Scientist: The target is a probable inactive acireductone dioxygenase from Chromadorea: MVQIWQMEAYPCGDPRLPHHLFPPKMINPDELAKRTGTLYWKLDVSDQIGLSKRLTLLKKERSFKREDVFTLDAETTANFQDKIEELFEESCIAEDQARMIIDGCAYYDVEDKDGNWVRILCENGDLILIPAHTNFRFTTTPKNFVKMRRFFKDTENNTD

The starting minibinder is: MNPLEFVRSLSREERERLLAFLEEAERERLEARRSGESLRAFQERLAARGGFIEGFAYLNLNEIRYLRRAVRREIERLDAQ

Predicted complex (target, then binder):
Amino acid sequence: MVQIWQMEAYPCGDPRLPHHLFPPKMINPDELAKRTGTLYWKLDVSDQIGLSKRLTLLKKERSFKREDVFTLDAETTANFQDKIEELFEESCIAEDQARMIIDGCAYYDVEDKDGNWVRILCENGDLILIPAHTNFRFTTTPKNFVKMRRFFKDTENNTD
Amino acid sequence: MNPLEFVRSLSREERERLLAFLEEAERERLEARRSGESLRAFQERLAARGGFIEGFAYLNLNEIRYLRRAVRREIERLDAQ
Repeated sequence: MVQIWQMEAYPCGDPRLPHHLFPPKMINPDELAKRTGTLYWKLDVSDQIGLSKRLTLLKKERSFKREDVFTLDAETTANFQDKIEELFEESCIAEDQARMIIDGCAYYDVEDKDGNWVRILCENGDLILIPAHTNFRFTTTPKNFVKMRRFFKDTENNTD
Repeated sequence: MNPLEFVRSLSREERERLLAFLEEAERERLEARRSGESLRAFQERLAARGGFIEGFAYLNLNEIRYLRRAVRREIERLDAQ
């Protein structure tokens, strides 16, 4: 079951820590969608046919025209600390975007309509779609490793 | 000291100066990101400019926005008294 929770108003200290409220306020994918418009699916990355079929539909439905593979790894990424700090800066993009985790894990935070932040622990096989004009931010967990496929509508938009 | 305590410790003039700095810094950081300037390069360039409070050059966008909102809320709270 995907782990999703409301965050502290400002996550003091290392962003890669969980930053749960006390007591923790867990939410499910339906509440995530209601509050932020962000959609979630769990995909079986070992089912290559089913995966390809689902991603083809997603690309058609959302007009995604470009994709890449993005990797962050504390052991191999040059200037890792500077890079994760920069990636955690809030972003807001004028188009829908999707991310599928294929190895490791990461946090995606999304801001809801009331200004609250919701954190998604994204792990292998998790696919999220963040709608246009949604504030989001990204970091790793303390494992400092994630590999993901990123899907874009606009060929000029390379953020994250 | 948390950001609200810090903001409340300032004078009215200091809060207004900080708000103006943060509003400009937010605009500049967004423009710098569009042009491809890294966060570290932006922070060092801002620090070289000197100015109001030395530590405010090393904020990222999230911190700039959070503090700007906190300063604005405090100014509005005081003006409503």

Colleague: All structures and binding outcomes here are computed predictions, not assay results.

Scientist: The first trial pairs p.Arg33Lys with p.Glu37Lys. Binder Arg33 forms a salt bridge with target Glu89 and hydrogen-bonds to the Glu90 backbone, while binder Glu37 grazes target Glu86. Should the pair go into affinity maturation?

Colleague: No; it seems to undermine binding severely, and no reliable bound structure emerges. Lysine keeps the charge but may lack arginine's reach and spread of hydrogen-bond donors, though either mutation could be responsible. The starting design remains the template.

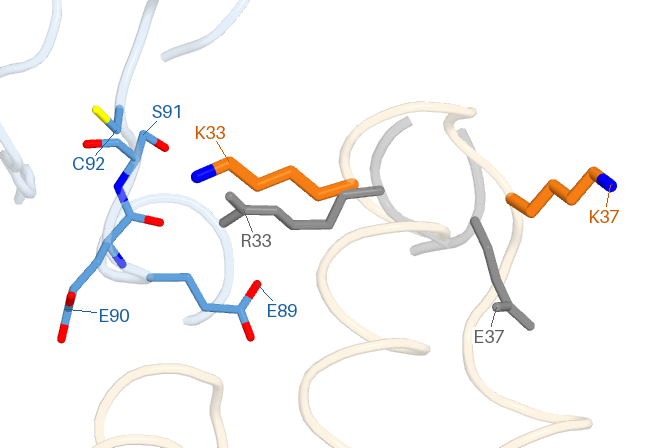
Binder p.Arg33Lys and p.Glu37Lys overlaid on the template's pose, with old side chains gray, new ones orange, and target Glu89, Glu90, Ser91 and Cys92 blue. Here and below, any dashes link polar atoms that lie close in one sampled model; the text follows the consensus of the predictions, so the two can differ.

Scientist: In helix 3, binder Arg40 makes salt bridges to target Asp82 and Glu85. Is p.Arg40Gln favourable or unfavourable?

Colleague: Unfavourable in the prediction, so it is dropped. The docking becomes uncertain, probably because neutral glutamine cannot balance those acidic side chains.

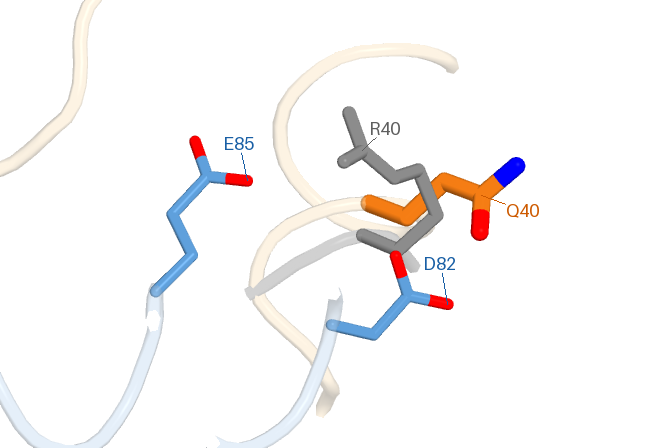
Binder p.Arg40Gln with target Asp82 and Glu85.

Scientist: Next come p.Glu37Asp and p.Leu39Val. Binder Glu37 only brushes the target, while Leu39 lies against target Glu85, Glu86 and Glu89, its backbone hydrogen-bonding to Glu86. Is this a gain-of-binding variant?

Colleague: No, it is predicted to lose much of its binding, with no dependable placement. Valine may be too short to cover the glutamates' carbon stems, but this trial cannot separate the mutations. The template stays.

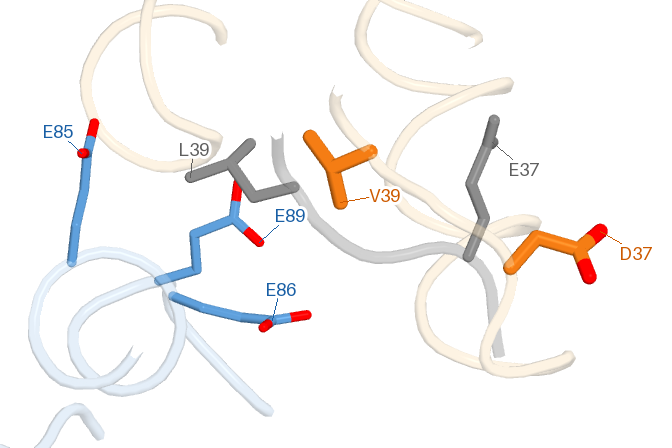
Binder p.Leu39Val and p.Glu37Asp overlaid on the template's pose, with target Glu85, Glu86 and Glu89.

Scientist: Binder Asn62, in helix 4, hydrogen-bonds to the backbone of target Phe88 and Glu90 and rests against Glu89. How would you classify p.Asn62Tyr?

Colleague: Strongly detrimental to predicted affinity, and not kept. The complex is too uncertain to read contacts from. A small amide suits close bonding to backbone, and a bulky ring probably cannot fit the same way.

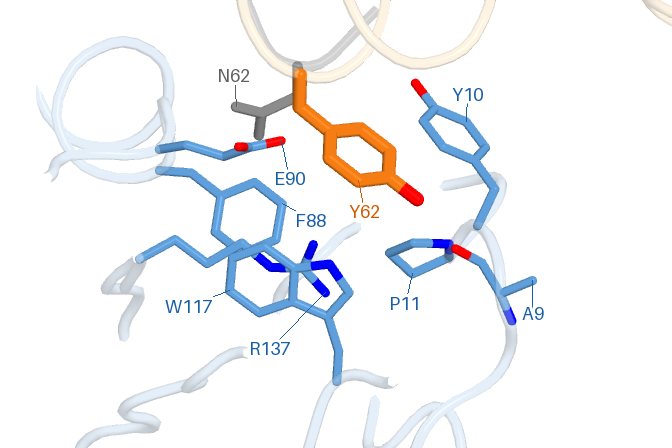
Binder p.Asn62Tyr overlaid on the template's pose, with target residues including Tyr10, Phe88, Glu90 and Arg137.

Scientist: Back to binder Arg33, which holds target Glu89 and the Glu90 backbone. Which label fits p.Arg33Leu: beneficial, detrimental or neutral?

Colleague: Detrimental, by a wide predicted margin, so arginine stays. No convincing binding arrangement appears. Leucine has neither a charge nor side-chain hydrogen-bond donors, which this acidic loop seems to need.

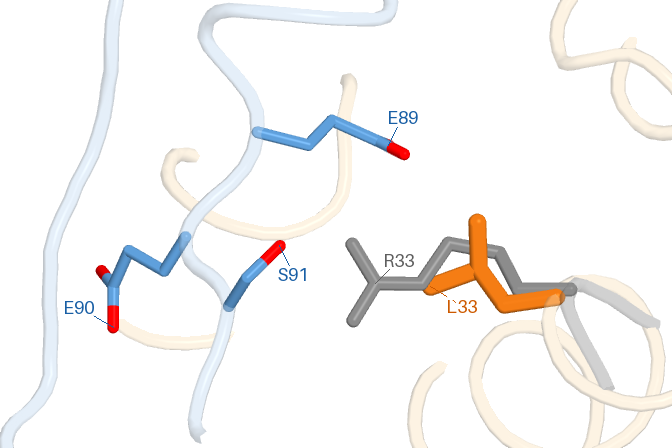
Binder p.Arg33Leu overlaid on the template's pose, with target Glu89, Glu90 and Ser91.

Scientist: Suppose p.Arg33Leu, at that same contact, comes with p.Glu63Asp. Binder Glu63 just skims target Tyr10. Does this variant hold on more tightly?

Colleague: Seemingly not; its modelled grip loosens greatly and its position is uncertain. Losing Arg33 is enough to explain that, so we learn little about Asp63. The template is unchanged.

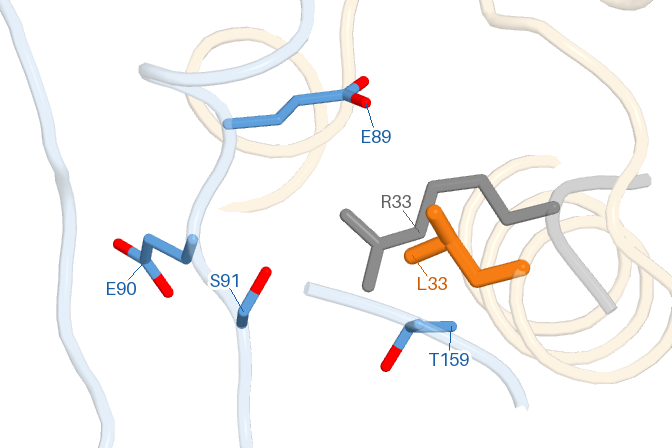
Binder p.Arg33Leu with target Glu89, Glu90, Ser91 and Thr159.

Scientist: Binder Arg29, a turn from Arg33 in helix 2, forms salt bridges with target Glu86 and Glu89. Should p.Arg29Tyr go forward?

Colleague: No; it seems to weaken binding sharply, leaving no trustworthy complex. Tyrosine can donate a hydrogen bond, but these neighbouring carboxylates probably need a positive charge.

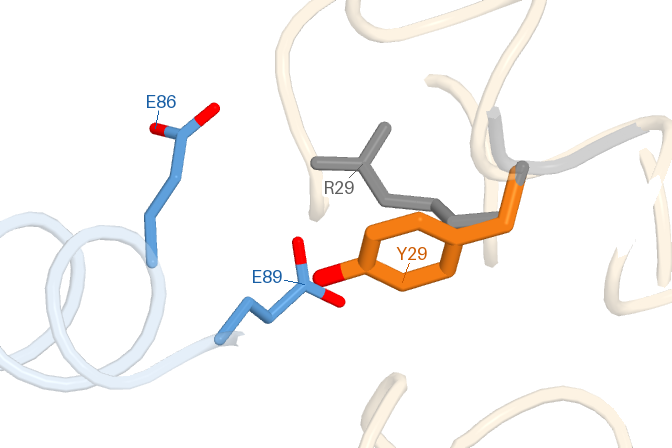
Binder p.Arg29Tyr overlaid on the template's pose, with target Glu86 and Glu89.

Scientist: Now take p.Glu63Asp with p.Tyr66Phe. In helix 4, binder Glu63 lightly touches target Tyr10, and binder Tyr66 sits against it. Favourable or unfavourable?

Colleague: Favourable, as computed, and this becomes the template. Asp63 hydrogen-bonds to Tyr10, Phe66 contacts both target Ala9 and Tyr10, and binder Pro3 now meets Tyr10 too. The shorter acid may be better placed for bonding, and removing the hydroxyl may let the ring settle closer. Neither mutation can take the credit alone.

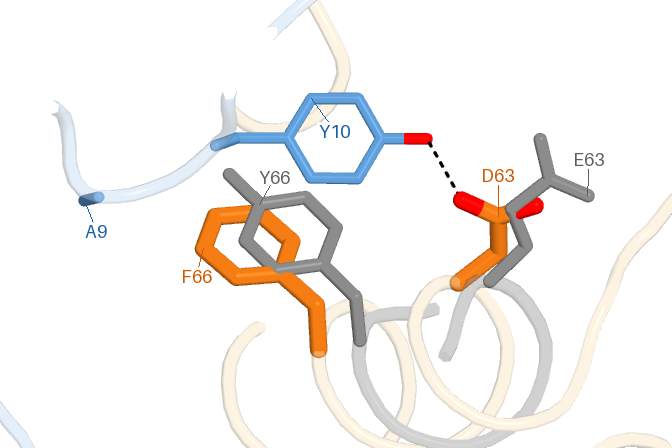
Binder p.Tyr66Phe and p.Glu63Asp with target Ala9 and Tyr10.

Scientist: What about p.Arg33Gln with p.Ser38Gly? Binder Arg33 engages target Glu89 and Glu90, and the loop residue Ser38 grazes target Glu86. Does the variant gain binding?

Colleague: No, a large loss is predicted, and both are discarded. No credible docking results. Glycine may loosen the loop, but every variant lacking Arg33 has fared badly, suggesting that its charge and shape both matter.

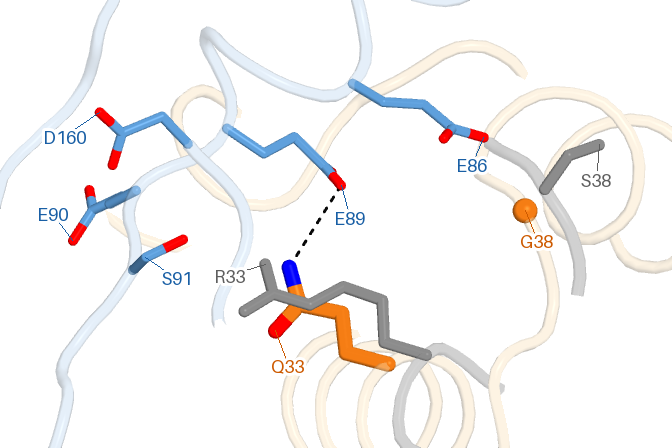
Binder p.Arg33Gln and p.Ser38Gly with target Glu86, Glu89, Glu90, Ser91 and Asp160.

Scientist: Binder Leu61, early in helix 4, nestles against target Glu89 and hydrogen-bonds to it through its own backbone. Is p.Leu61Ile enhancing, neutral or detrimental?

Colleague: Enhancing for predicted affinity, so Ile61 joins the template. It keeps the same interactions, while binder Asn62 loses some packing against target Glu90. The contacts don't explain the gain; isoleucine's shape may simply fit better.

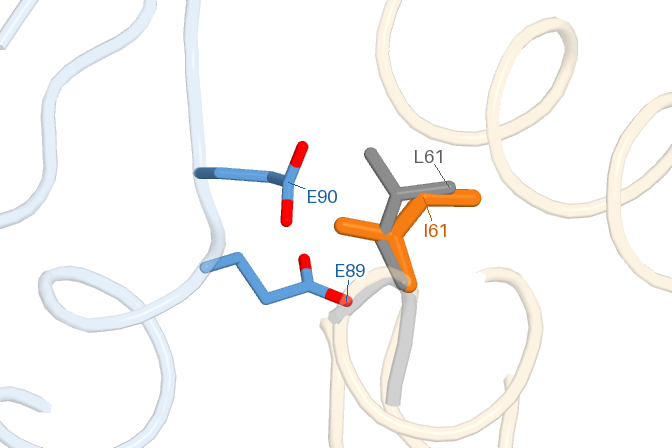
Binder p.Leu61Ile with target Glu89 and Glu90.

Scientist: Then p.Arg40Phe and p.Asn60Val. Binder Arg40 pairs with the acids around target Asp82, and Asn60, in a binder loop, leans on target Glu89. Which label applies?

Colleague: Detrimental, heavily so in the prediction, and the template stands. The binder finds no well-defined position. As with glutamine, losing the charge at 40 probably hurts, though the ring or Val60 may add to the damage.

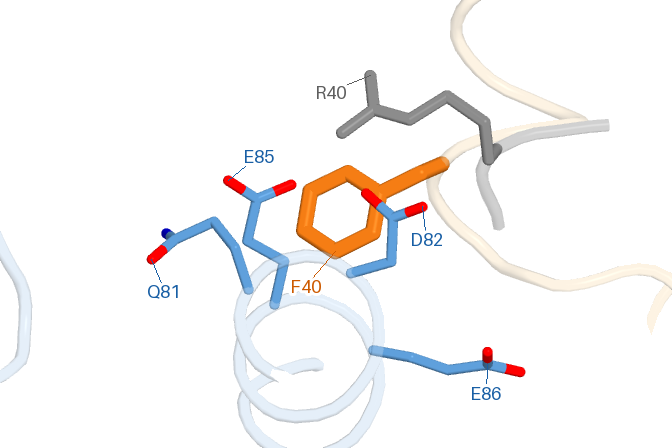
Binder p.Arg40Phe overlaid on the template's pose, with target Gln81, Asp82, Glu85 and Glu86.

Scientist: Binder Ile61 has side-chain contact and a backbone hydrogen bond with target Glu89. Does p.Ile61Asn grip more tightly?

Colleague: Seemingly not; the predicted grip is far looser, so isoleucine stays. Yet Asn61 keeps both interactions, and new polar links appear: binder Arg33 to target Ser91, the binder's Leu39 backbone to Glu86, and binder Arg65 to Glu111. Contacts therefore don't account for the loss. Perhaps a nonpolar side chain here supports the binder's own packing.

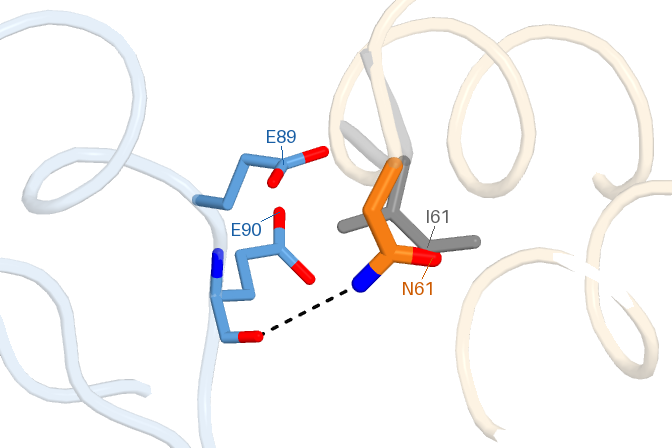
Binder p.Ile61Asn with target Glu89 and Glu90.

Scientist: Consider p.Pro3Trp with p.Ile61Val. Binder Pro3, in helix 1, rests on target Tyr10, and Ile61 on target Glu89. Should they enter affinity maturation?

Colleague: No; together they seem to reduce binding. Val61 retains the Glu89 interactions and binder Asn62 regains packing with target Glu90, but Trp3 hardly reaches Tyr10 and binder Phe66 loses target Ala9. Tryptophan may disturb that corner, or valine may be too small.

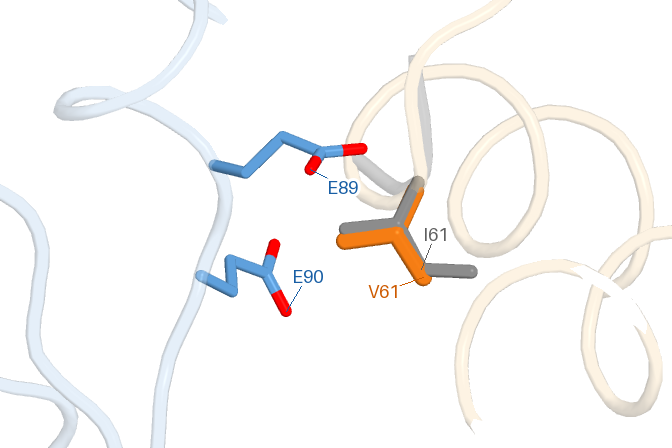
Binder p.Ile61Val with target Glu89 and Glu90.

Scientist: Binder Phe66 covers target Ala9 and Tyr10. Is p.Phe66Arg favourable or unfavourable?

Colleague: Neither; it looks neutral in the prediction, and the template keeps phenylalanine. Arg66 still lies along Tyr10 but not Ala9, and binder Pro3 and Asp63 lose their hold on Tyr10. Meanwhile binder Ile61 and Asn62 gain contact with target Glu90, and the Leu39 backbone bonds to target Glu86. These shifts may cancel out, and a ring appears optional here.

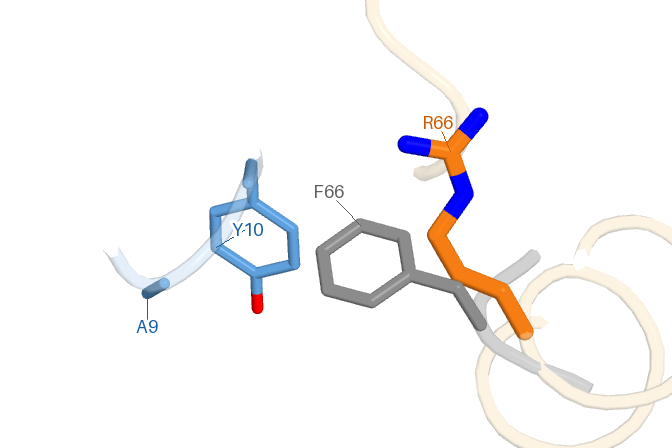
Binder p.Phe66Arg with target Ala9 and Tyr10.

Scientist: Now p.Leu39Val by itself. Binder Leu39 spans target Glu85, Glu86 and Glu89. Should this count as gaining binding?

Colleague: No, it loses a great deal of predicted binding and is set aside. Val39 reaches only Glu89. Binder Arg65 picks up packing with target Glu90, and binder Arg69 a salt bridge to Glu111, without compensating. Leucine's length seems important, which could also explain the earlier pairing with p.Glu37Asp.

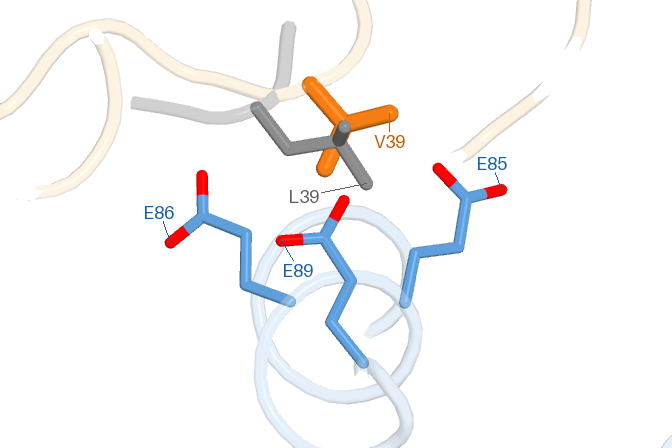
Binder p.Leu39Val with target Glu85, Glu86 and Glu89.

Scientist: How would you classify p.Met1Glu with p.Phe52Ile? Both are binder loop positions with no lasting target contact.

Colleague: Enhancing, according to the prediction, and both enter the template. Neither new residue touches the target steadily, so direct contacts offer no explanation. An effect on the binder's fold is possible, but we cannot assign it to either mutation.

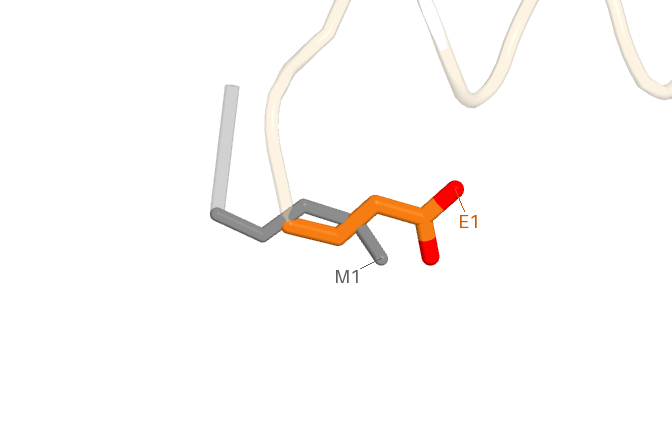
Binder p.Met1Glu, with no target residue close enough to be drawn.

Scientist: Which design is best overall?

Colleague: That last template, carrying p.Met1Glu, p.Phe52Ile, p.Leu61Ile, p.Glu63Asp and p.Tyr66Phe. It is predicted to bind far better than the start, with a confidently modelled interface: ENPLEFVRSLSREERERLLAFLEEAERERLEARRSGESLRAFQERLAARGGIIEGFAYLNINDIRFLRRAVRREIERLDAQ

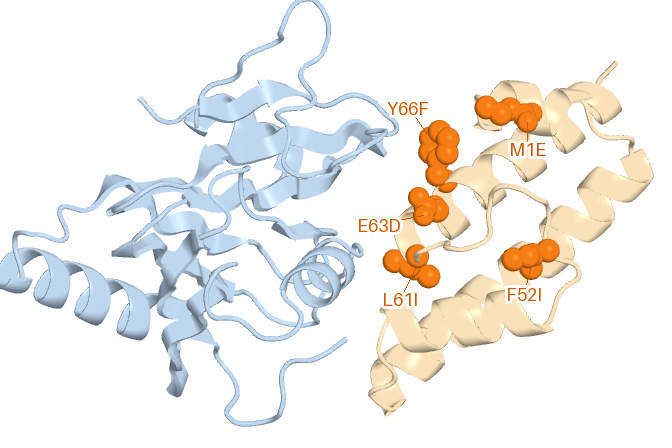
The whole final complex, with the target pale blue, the binder pale orange, and side chains that differ from the start as orange spheres.

Scientist: So what does this target want from a binder?

Colleague: The predictions favour arginines facing its acidic helix and loop. In the final model, binder Arg29 pairs with target Glu86 and Glu89, and Arg33 with Glu89 and Asp160, while also bonding to the Glu90 backbone. Binder Arg40 pairs with target Asp82, and Arg65, never varied, with Glu90.

Among those charges, they favour closely fitting binder side chains: leucine at 39 across the glutamate stems, isoleucine at 61 beside target Glu89, and a small amide at 62 for the target's backbone. Around target Tyr10, binder Pro3, Asp63 and Phe66 work well together, although arginine is tolerated at 66.

They argue against replacing Arg29, Arg33 or Arg40, shortening Leu39, making 61 polar or putting a large ring at 62. Extra contacts alone do not ensure better predicted binding.